# Designing a minibinder against a retron-type reverse transcriptase

The target is a retron-type reverse transcriptase from Eubacteriales.

Target sequence: MVKAKTSGKKYRMKIKELKKWLKGRLMKPIRETMEILNRKLSGHYRYYGVTYNIPMLIKYHYHATKLLYGMMNRRSQKRSYNWEGFREMLKYYPLAYPKRYVNLYE

Starting binder sequence: QRPLSFDELLKAFVKALRRAARRARRNGSSGGSGSSSDLVEALEAAIEELDSIDVSDEQLDEVEFLKRFAEAVIRNQ

Folding the sequences together gives this model.
């Protein structure tokens, strides 16, 4: 079985690119930012699939969530934005989660 | 006594998931393989193992994140 171990550097590059993109969104509408972010998340899930890449998908989703939270905190200027408030915002703009990606892409 | 990092929690979750996935494949009755029901069963078992891990109060949000992610994958199957 061939392991997809080439992705460690690509994963870190994707996280750095996401961070840079989010910094450019500080003054942009949140609705548009979430729509584009969800397209990025969905594309990542589709490319890597679910069954054999669940750890990578979770890790990417987690770091994307943390980066978004950090951006939202900088945007608020008050440091009043906490996890509870962030989760309330996500009710209106839900993050994308993996869909069924079976081994059809092998 | 350092709290577990998110990577360490994820490793524990993945180990539980892999054990449950192997168990589900052995119990597959229809000769199917890699079915969505096997994934769901493995994810549910891994969530249960995650609940048994003692974590610090600071880590409760990370545990909840893992559970919510796994539950979302289950719903999308």
């Amino acid at each position: 079985m061939v392991k997809a171990k080439t992705s460690g550097k690509k994963y870190r590059m994707k996280i750095k690119e996401l961070k840079k993109w989010l910094k450019g969104r500080l003054m942009k509408p949140i609705r548009e930012t979430m729509e584009i972010l969800n397209r990025k998340l969905s594309g990542h899930y589709r490319y890597y699939g679910v069954t054999y890449n669940i750890p990578m998908l979770i890790k990417y989703h987690y770091h994307a969530t943390k980066l978004l939270y950090g951006m939202m905190n900088r945007r608020s200027q008050k440091r009043s934005y906490n996890w509870e408030g962030f989760r309330e915002m996500l009710k209106y703009y839900p993050l994308a989660y993996p869909k069924r990606y079976v081994n059809l892409y092998e | 006594q350092r709290p577990l990092s998110f990577d360490e929690l994820l490793k524990a979750f993945v180990k539980a998931l892999r054990r449950a996935a192997r168990r589900a494949r052995r119990n597959g009755s229809s000769g199917g393989s890699g079915s969505s029901s096997d994934l769901v069963e493995a994810l549910e078992a891994a969530i249960e193992e995650l609940d048994s891990i003692d974590v610090s109060d600071e880590q409760l949000d990370e545990v909840e994140f893992l559970k919510r992610f796994a539950e979302a994958v289950i719903r999308n199957q």

Nothing here is measured in a laboratory: every structure and every effect on binding is a computed prediction.

## Contacts along the target helix bearing Ile58 and Tyr62

Bearing the swaps Ser35 to Pro and Leu66 to Ile, the binder is predicted to bind more strongly than the starting design. Position 35, in binder helix 2, makes no lasting target contact as either serine or proline. In helix 3, Leu66 only grazes target Ile58, whereas Ile66 packs against it, and binder Phe69 gains a contact with target Tyr45. Better hydrophobic packing is a plausible cause, although this variant cannot separate the swaps. It becomes the incumbent, the design on which further swaps are made.

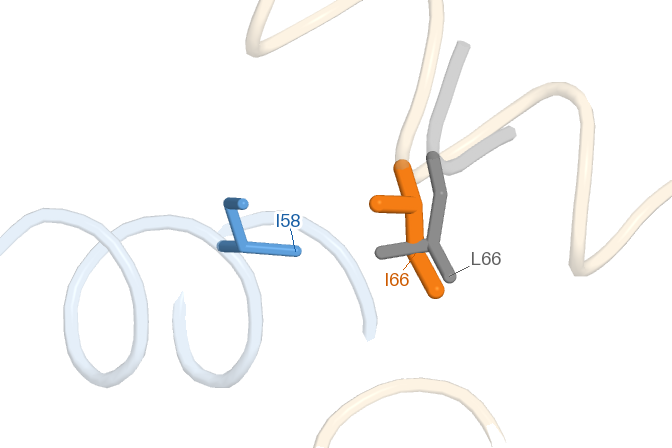
Binder Leu66 to Ile beside target Ile58, with the old side chain in gray, the new one in orange and the target in blue. Dashes in these pictures mark polar contacts in a single prediction; only those that persist from model to model count as bonds in the text.

With Phe65 to Tyr in binder helix 3, predicted binding goes down sharply. Phe65 lies against target His61, Tyr62, Thr65 and Trp83. Tyrosine adds hydrogen bonds to the side chains of target His61 and Thr65 and the backbone of His61 and Tyr62. However, it gives up Trp83, and binder Phe69 loses target Tyr45. Accommodating the longer side chain may cost more than the hydrogen bonds repay.

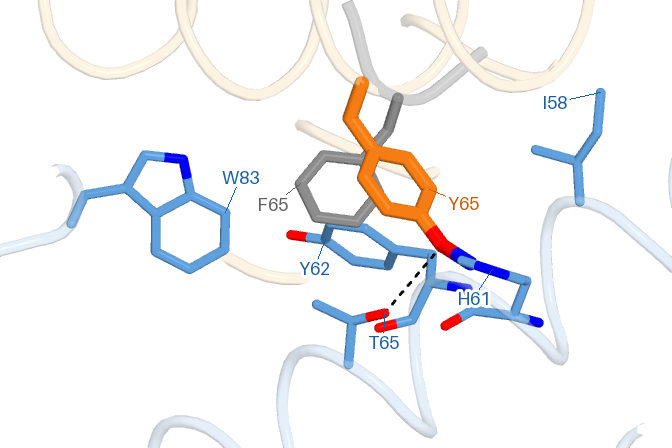
Binder Phe65 to Tyr among target Ile58, His61, Tyr62, Thr65 and Trp83.

After Leu10 to Pro and Glu62 to Asp, the modelled binder holds the target far more loosely than the incumbent does. Leu10, in helix 1, covers target Pro55, Ile58 and Lys59. Proline meets target Tyr62 instead, and binder Ile66 leaves target Ile58. In helix 3, Asp62 keeps the glutamate's hydrogen bond and packing with target Tyr62 and adds a salt bridge to target Lys66. Proline is the likelier culprit because it disrupts helical backbones, but neither swap is tested alone.

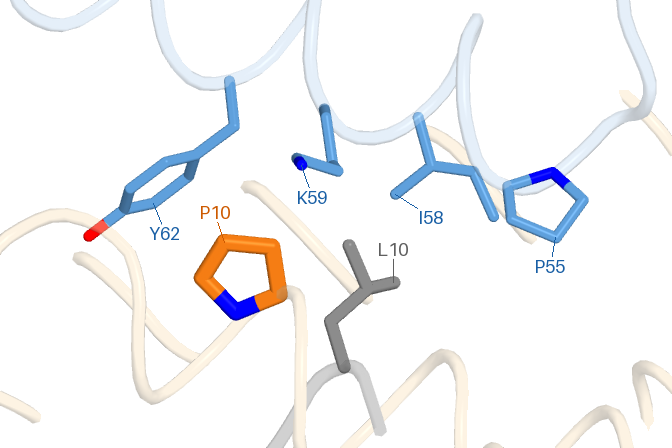
Binder Leu10 to Pro with target Pro55, Ile58, Lys59 and Tyr62.

Phe13 to Trp together with Ala72 to Val is expected to lower affinity greatly. In the incumbent, Phe13 of helix 1 rests on target Ile58, and Ala72 of helix 3 on target Tyr97. The variant cannot be placed reliably on the target, so its contacts are unknown. Both swaps add bulk where the surfaces already meet, which suggests crowding at one or both sites.

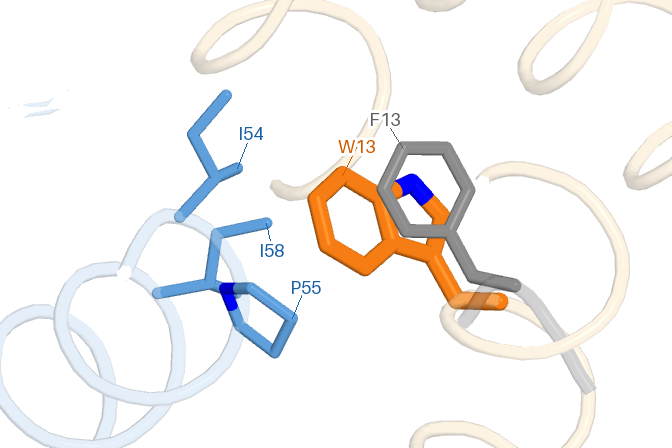
Binder Phe13 to Trp, overlaid on the earlier design's pose, with target Ile54, Pro55 and Ile58.

## The aromatic surface around target His61, Tyr62 and Tyr97

The predicted effect of Phe65 to His in the binder is stronger binding. Histidine preserves the ring's packing against target His61, Tyr62 and Thr65, though not Trp83, and forms hydrogen bonds to the His61 side chain and the Tyr62 backbone. Tyrosine also makes hydrogen bonds and loses Trp83, so neither feature explains their opposite outcomes. Size may do so: the compact imidazole seems to supply polar atoms without disturbing nearby packing. This variant becomes the incumbent.

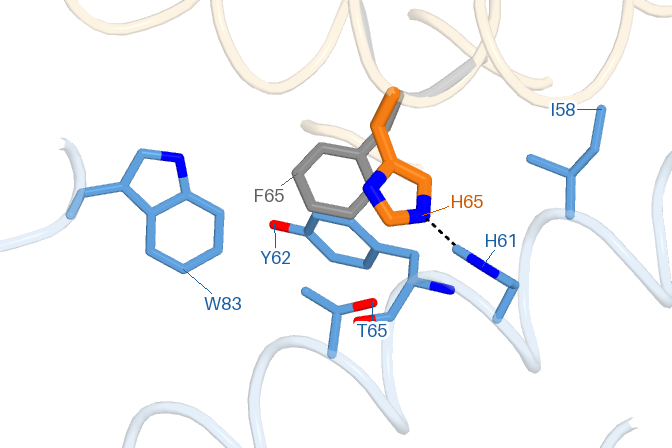
Binder Phe65 to His among target Ile58, His61, Tyr62, Thr65 and Trp83.

For the binder carrying Phe69 to His, the computed association is strongly disfavored relative to the incumbent. Phe69 projects from helix 3 into a largely hydrophobic site formed by target Tyr45, Leu57, Ile58, His61, Tyr97 and Pro98. With histidine, no dependable binding arrangement emerges. A smaller, polar ring probably fills this site poorly and is costly to remove from water.

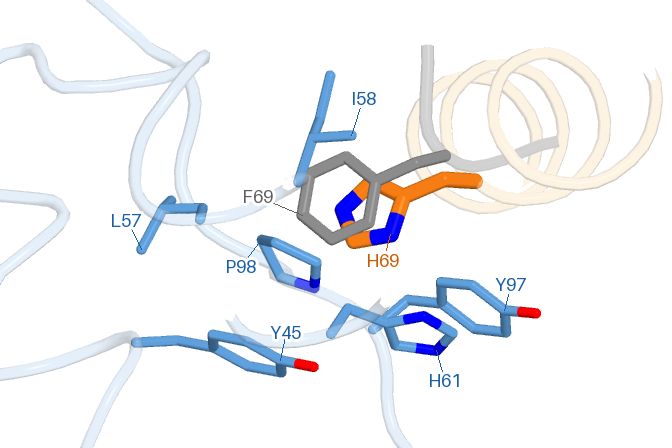
Binder Phe69 to His with target Tyr45, Leu57, Ile58, His61, Tyr97 and Pro98.

Bearing Phe6 to Gly and Leu39 to Glu, the binder is predicted to bind much less strongly. Before the swaps, Phe6 in helix 1 leans on target Tyr62, and Leu39 in helix 2 on target Ile54. Afterward, the binder's placement is too uncertain to interpret. Glycine removes an aromatic ring and tends to loosen helices, while glutamate brings charge to a hydrophobic contact, so either could be responsible.

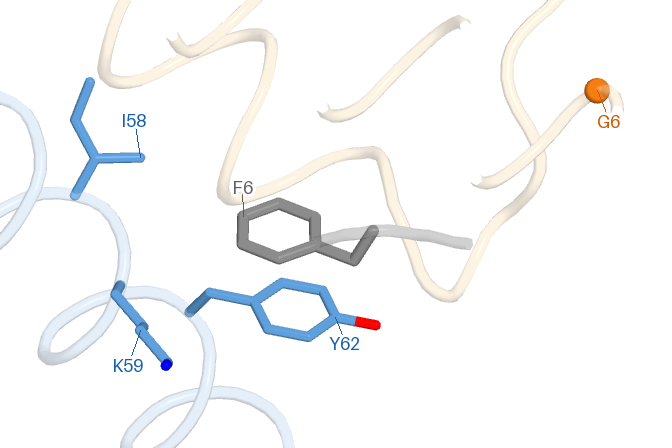
Binder Phe6 to Gly, overlaid on the earlier design's pose, with target Ile58, Lys59 and Tyr62.

## Packing around target Pro55 and Ile58

With Ile66 to Met in the binder, modelled binding falls steeply. Isoleucine sits firmly against target Ile58, but methionine only brushes it, much as the original leucine does. All three side chains are hydrophobic, which points to shape as the deciding property. Isoleucine branches next to the backbone and may put its bulk where the long, flexible methionine cannot.

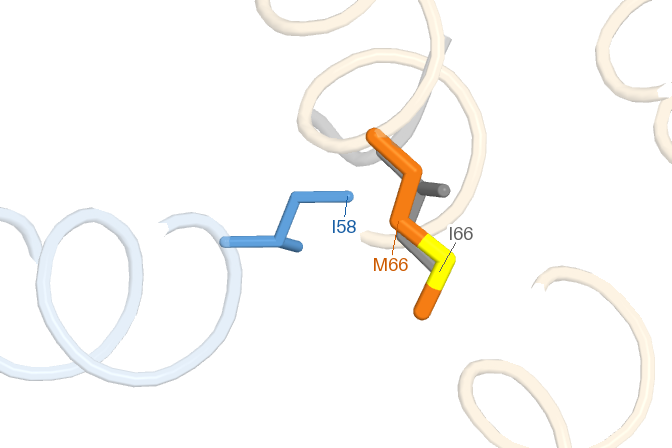
Binder Ile66 to Met beside target Ile58.

After Phe69 to Tyr, the binder is expected to hold the target much more loosely than the incumbent does. Phenylalanine's fit among target Tyr45, Ile58, Tyr97 and their neighbors gives way to a complex with no trustworthy geometry. The only addition is a hydroxyl group. Taken with the histidine result, this suggests that the site tolerates added polarity poorly, and it may also lack room for a longer side chain.

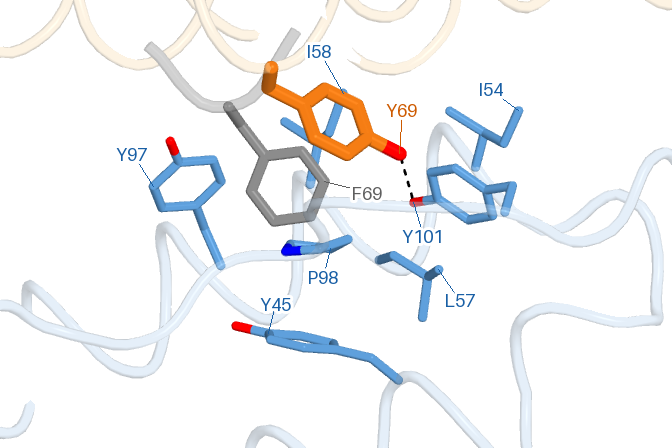
Binder Phe69 to Tyr with target Tyr45, Ile54, Leu57, Ile58, Tyr97, Pro98 and Tyr101.

Val14 to Ala in binder helix 1 is expected to raise affinity. Alanine retains valine's contact with target Pro55, and binder Leu17, a turn farther along, now reaches that proline too. The smaller side chain may let the helix settle closer, and alanine also favors helical structure more than valine does. Ala14 is carried forward in the new incumbent.

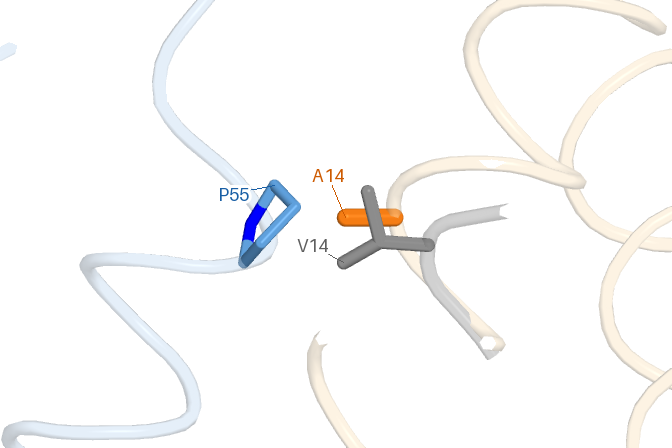
Binder Val14 to Ala beside target Pro55.

The predicted effect of returning binder Ile66 to Leu is much weaker binding. Both residues pack against target Ile58 in this comparison, so the contacts alone do not explain the loss. The swap does isolate position 66, however. With binder Pro35 held constant, isoleucine outperforms its isomer, supporting the inference that the position of the branch matters.

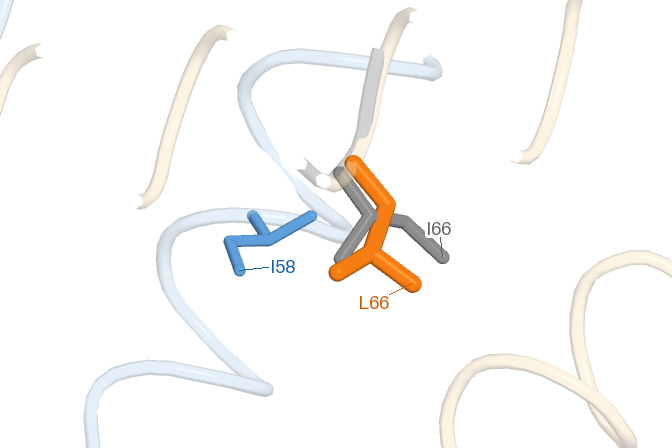
Binder Ile66 to Leu beside target Ile58.

## Binder helices 1 and 2 at the edges of the site

For the binder carrying Phe6 to Pro and Arg22 to Leu, both in helix 1, the modelled association is far less favorable than the incumbent's. Position 6 loses its hold on target Tyr62, while position 22 has no persistent partner before or after. Binder Ala21 gains a contact with target Leu104. Both variants that remove Phe6 fare badly, which suggests that its ring matters, but each includes a second swap that could contribute.

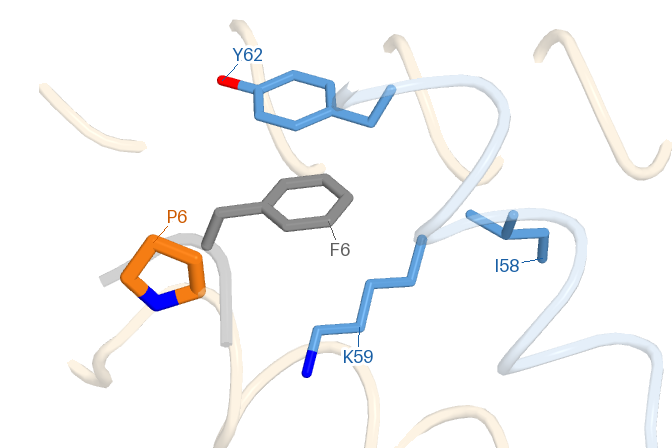
Binder Phe6 to Pro with target Ile58, Lys59 and Tyr62.

Bearing Ala21 to Leu in helix 1, the binder is predicted to bind with essentially unchanged strength. Ala21 makes a backbone hydrogen bond to target Tyr105. Leucine instead touches target Thr51, and binder Leu43 loses its contact with target Ile54. The gain and losses appear to cancel, and the incumbent keeps Ala21.

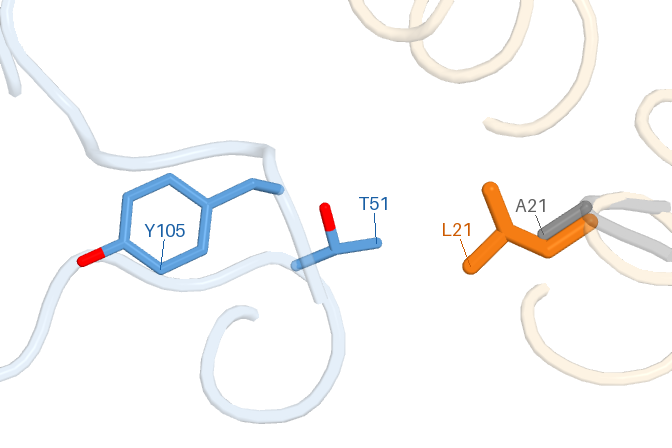
Binder Ala21 to Leu with target Thr51 and Tyr105.

With Leu17 to Tyr in binder helix 1, computed binding stays about level. Tyrosine maintains leucine's packing against target Ile54 and Pro55 and extends to target Thr51, forming a hydrogen bond to its backbone. Binder Arg18 also gains packing and a hydrogen bond to the backbone of target Tyr52. These polar contacts may merely replace bonds to water, which would explain why a broader interface brings no clear benefit. Leu17 is retained.

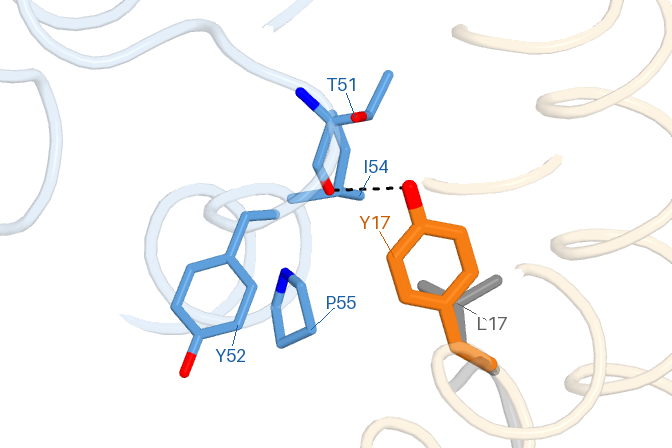
Binder Leu17 to Tyr with target Thr51, Tyr52, Ile54 and Pro55.

After Pro35 to Thr and Leu43 to Tyr, both in helix 2, the binder's predicted grip is far looser than the incumbent's. Threonine loses proline's faint contact with target Leu104. Leu43 sits against target Ile54, whereas tyrosine only skims Ile54 and target Tyr101. The whole binder shifts: its Leu17 trades target Pro55 for Leu104, its Asp61 replaces Glu62 in bonding to target Tyr62, and its Phe69 leaves target Tyr45. The bulky tyrosine may force this movement, though the two swaps are not separated.

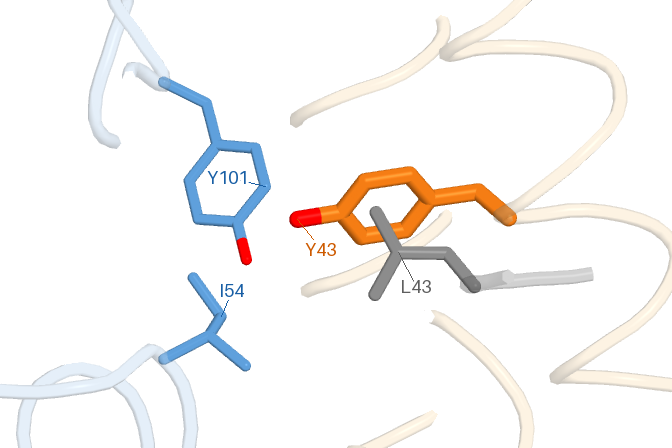
Binder Leu43 to Tyr with target Ile54 and Tyr101.

Leu17 to Gly in the binder is expected to lower affinity, though less severely than the preceding pair. Glycine has no side chain to cover target Ile54 and Pro55, and the hydrogen bond from binder Glu62 to target Tyr62 also disappears. Since leucine and tyrosine serve about equally well, position 17 seems to need nonpolar surface more than a precise shape. Glycine's flexibility may add to the penalty.

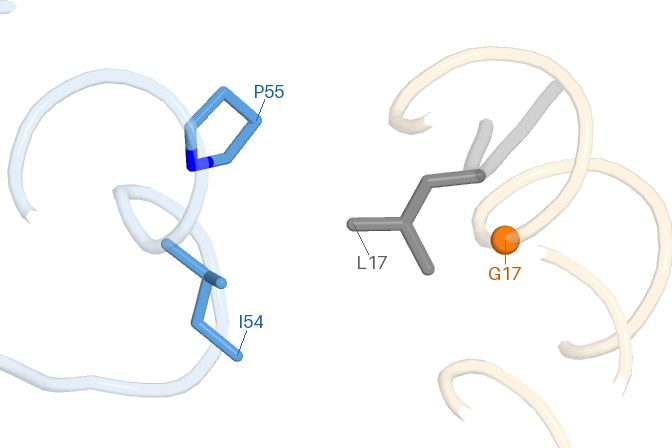
Binder Leu17 to Gly with target Ile54 and Pro55.

## The site between target Ile58 and Pro98

When binder Phe69 to His is tried again, now alongside Ala14, the expected effect is much weaker binding. This time the complex can be interpreted. Histidine keeps most of phenylalanine's partners and forms a hydrogen bond to target Tyr101, which binder Val73 also reaches, but it loses target Tyr45. Elsewhere, binder Leu17, Leu43 and His65 lose target Pro55, Ile54 and Thr65, respectively. The pattern suggests that Phe69 helps seat all three helices. The incumbent stands.

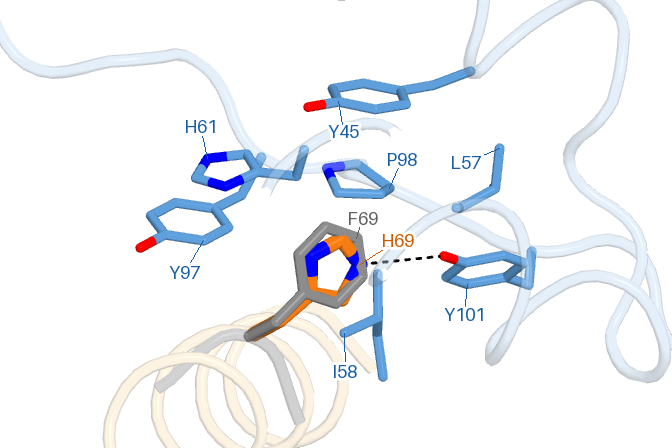
Binder Phe69 to His with target Tyr45, Leu57, Ile58, His61, Tyr97, Pro98 and Tyr101.

## The interface as a whole

The best design combines Val14 to Ala, Ser35 to Pro, Phe65 to His and Leu66 to Ile. It is predicted to bind far better than the starting design, and its interface is modelled with confidence.

Final binder sequence: QRPLSFDELLKAFAKALRRAARRARRNGSSGGSGPSSDLVEALEAAIEELDSIDVSDEQLDEVEHIKRFAEAVIRNQ

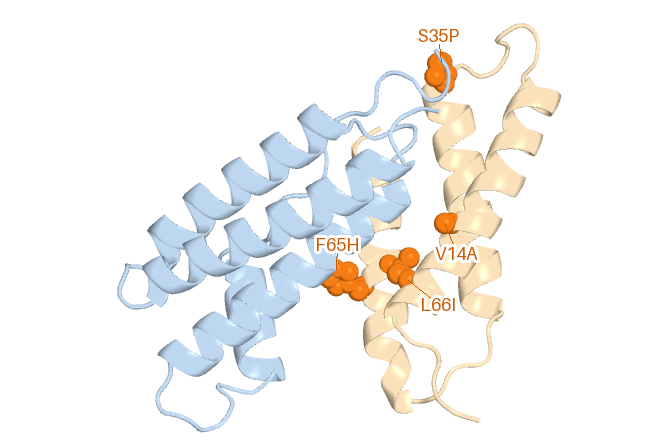
The final complex, with the target in pale blue, the binder in pale orange and the side chains that differ from the start as orange spheres.

The predictions favor a closely fitted hydrophobic center. Binder Phe69 occupies the site lined by target Tyr45, Leu57, Ile58, His61, Tyr97 and Pro98, where neither histidine nor tyrosine substitutes for it. Binder Leu10, Phe13 and Ile66 gather around target Ile58, with isoleucine clearly preferred to leucine or methionine at position 66. Over target Ile54 and Pro55, the favored binder has a small alanine at 14 and a substantial side chain, leucine or tyrosine, at 17.

Near target His61 and Tyr62, the predictions favor a compact hydrogen-bonding ring at binder position 65, with histidine ahead of phenylalanine and tyrosine far behind. The best design also keeps Phe6 and Glu62 against target Tyr62, Leu43 against target Ile54, Ala72 against target Tyr97, and a salt bridge from Asp7 to target Lys59, although their individual contributions are untested, as is that of binder Pro35.

The predictions argue against polar rings at binder position 69 and against stripping the side chain from position 17. Less directly, through paired swaps, they discourage proline or glycine in place of the other hydrophobic contacts of helix 1, charge at 39, and extra bulk at 13, 43 or 72. Added hydrogen bonds appear worthwhile only when the surrounding packing largely survives.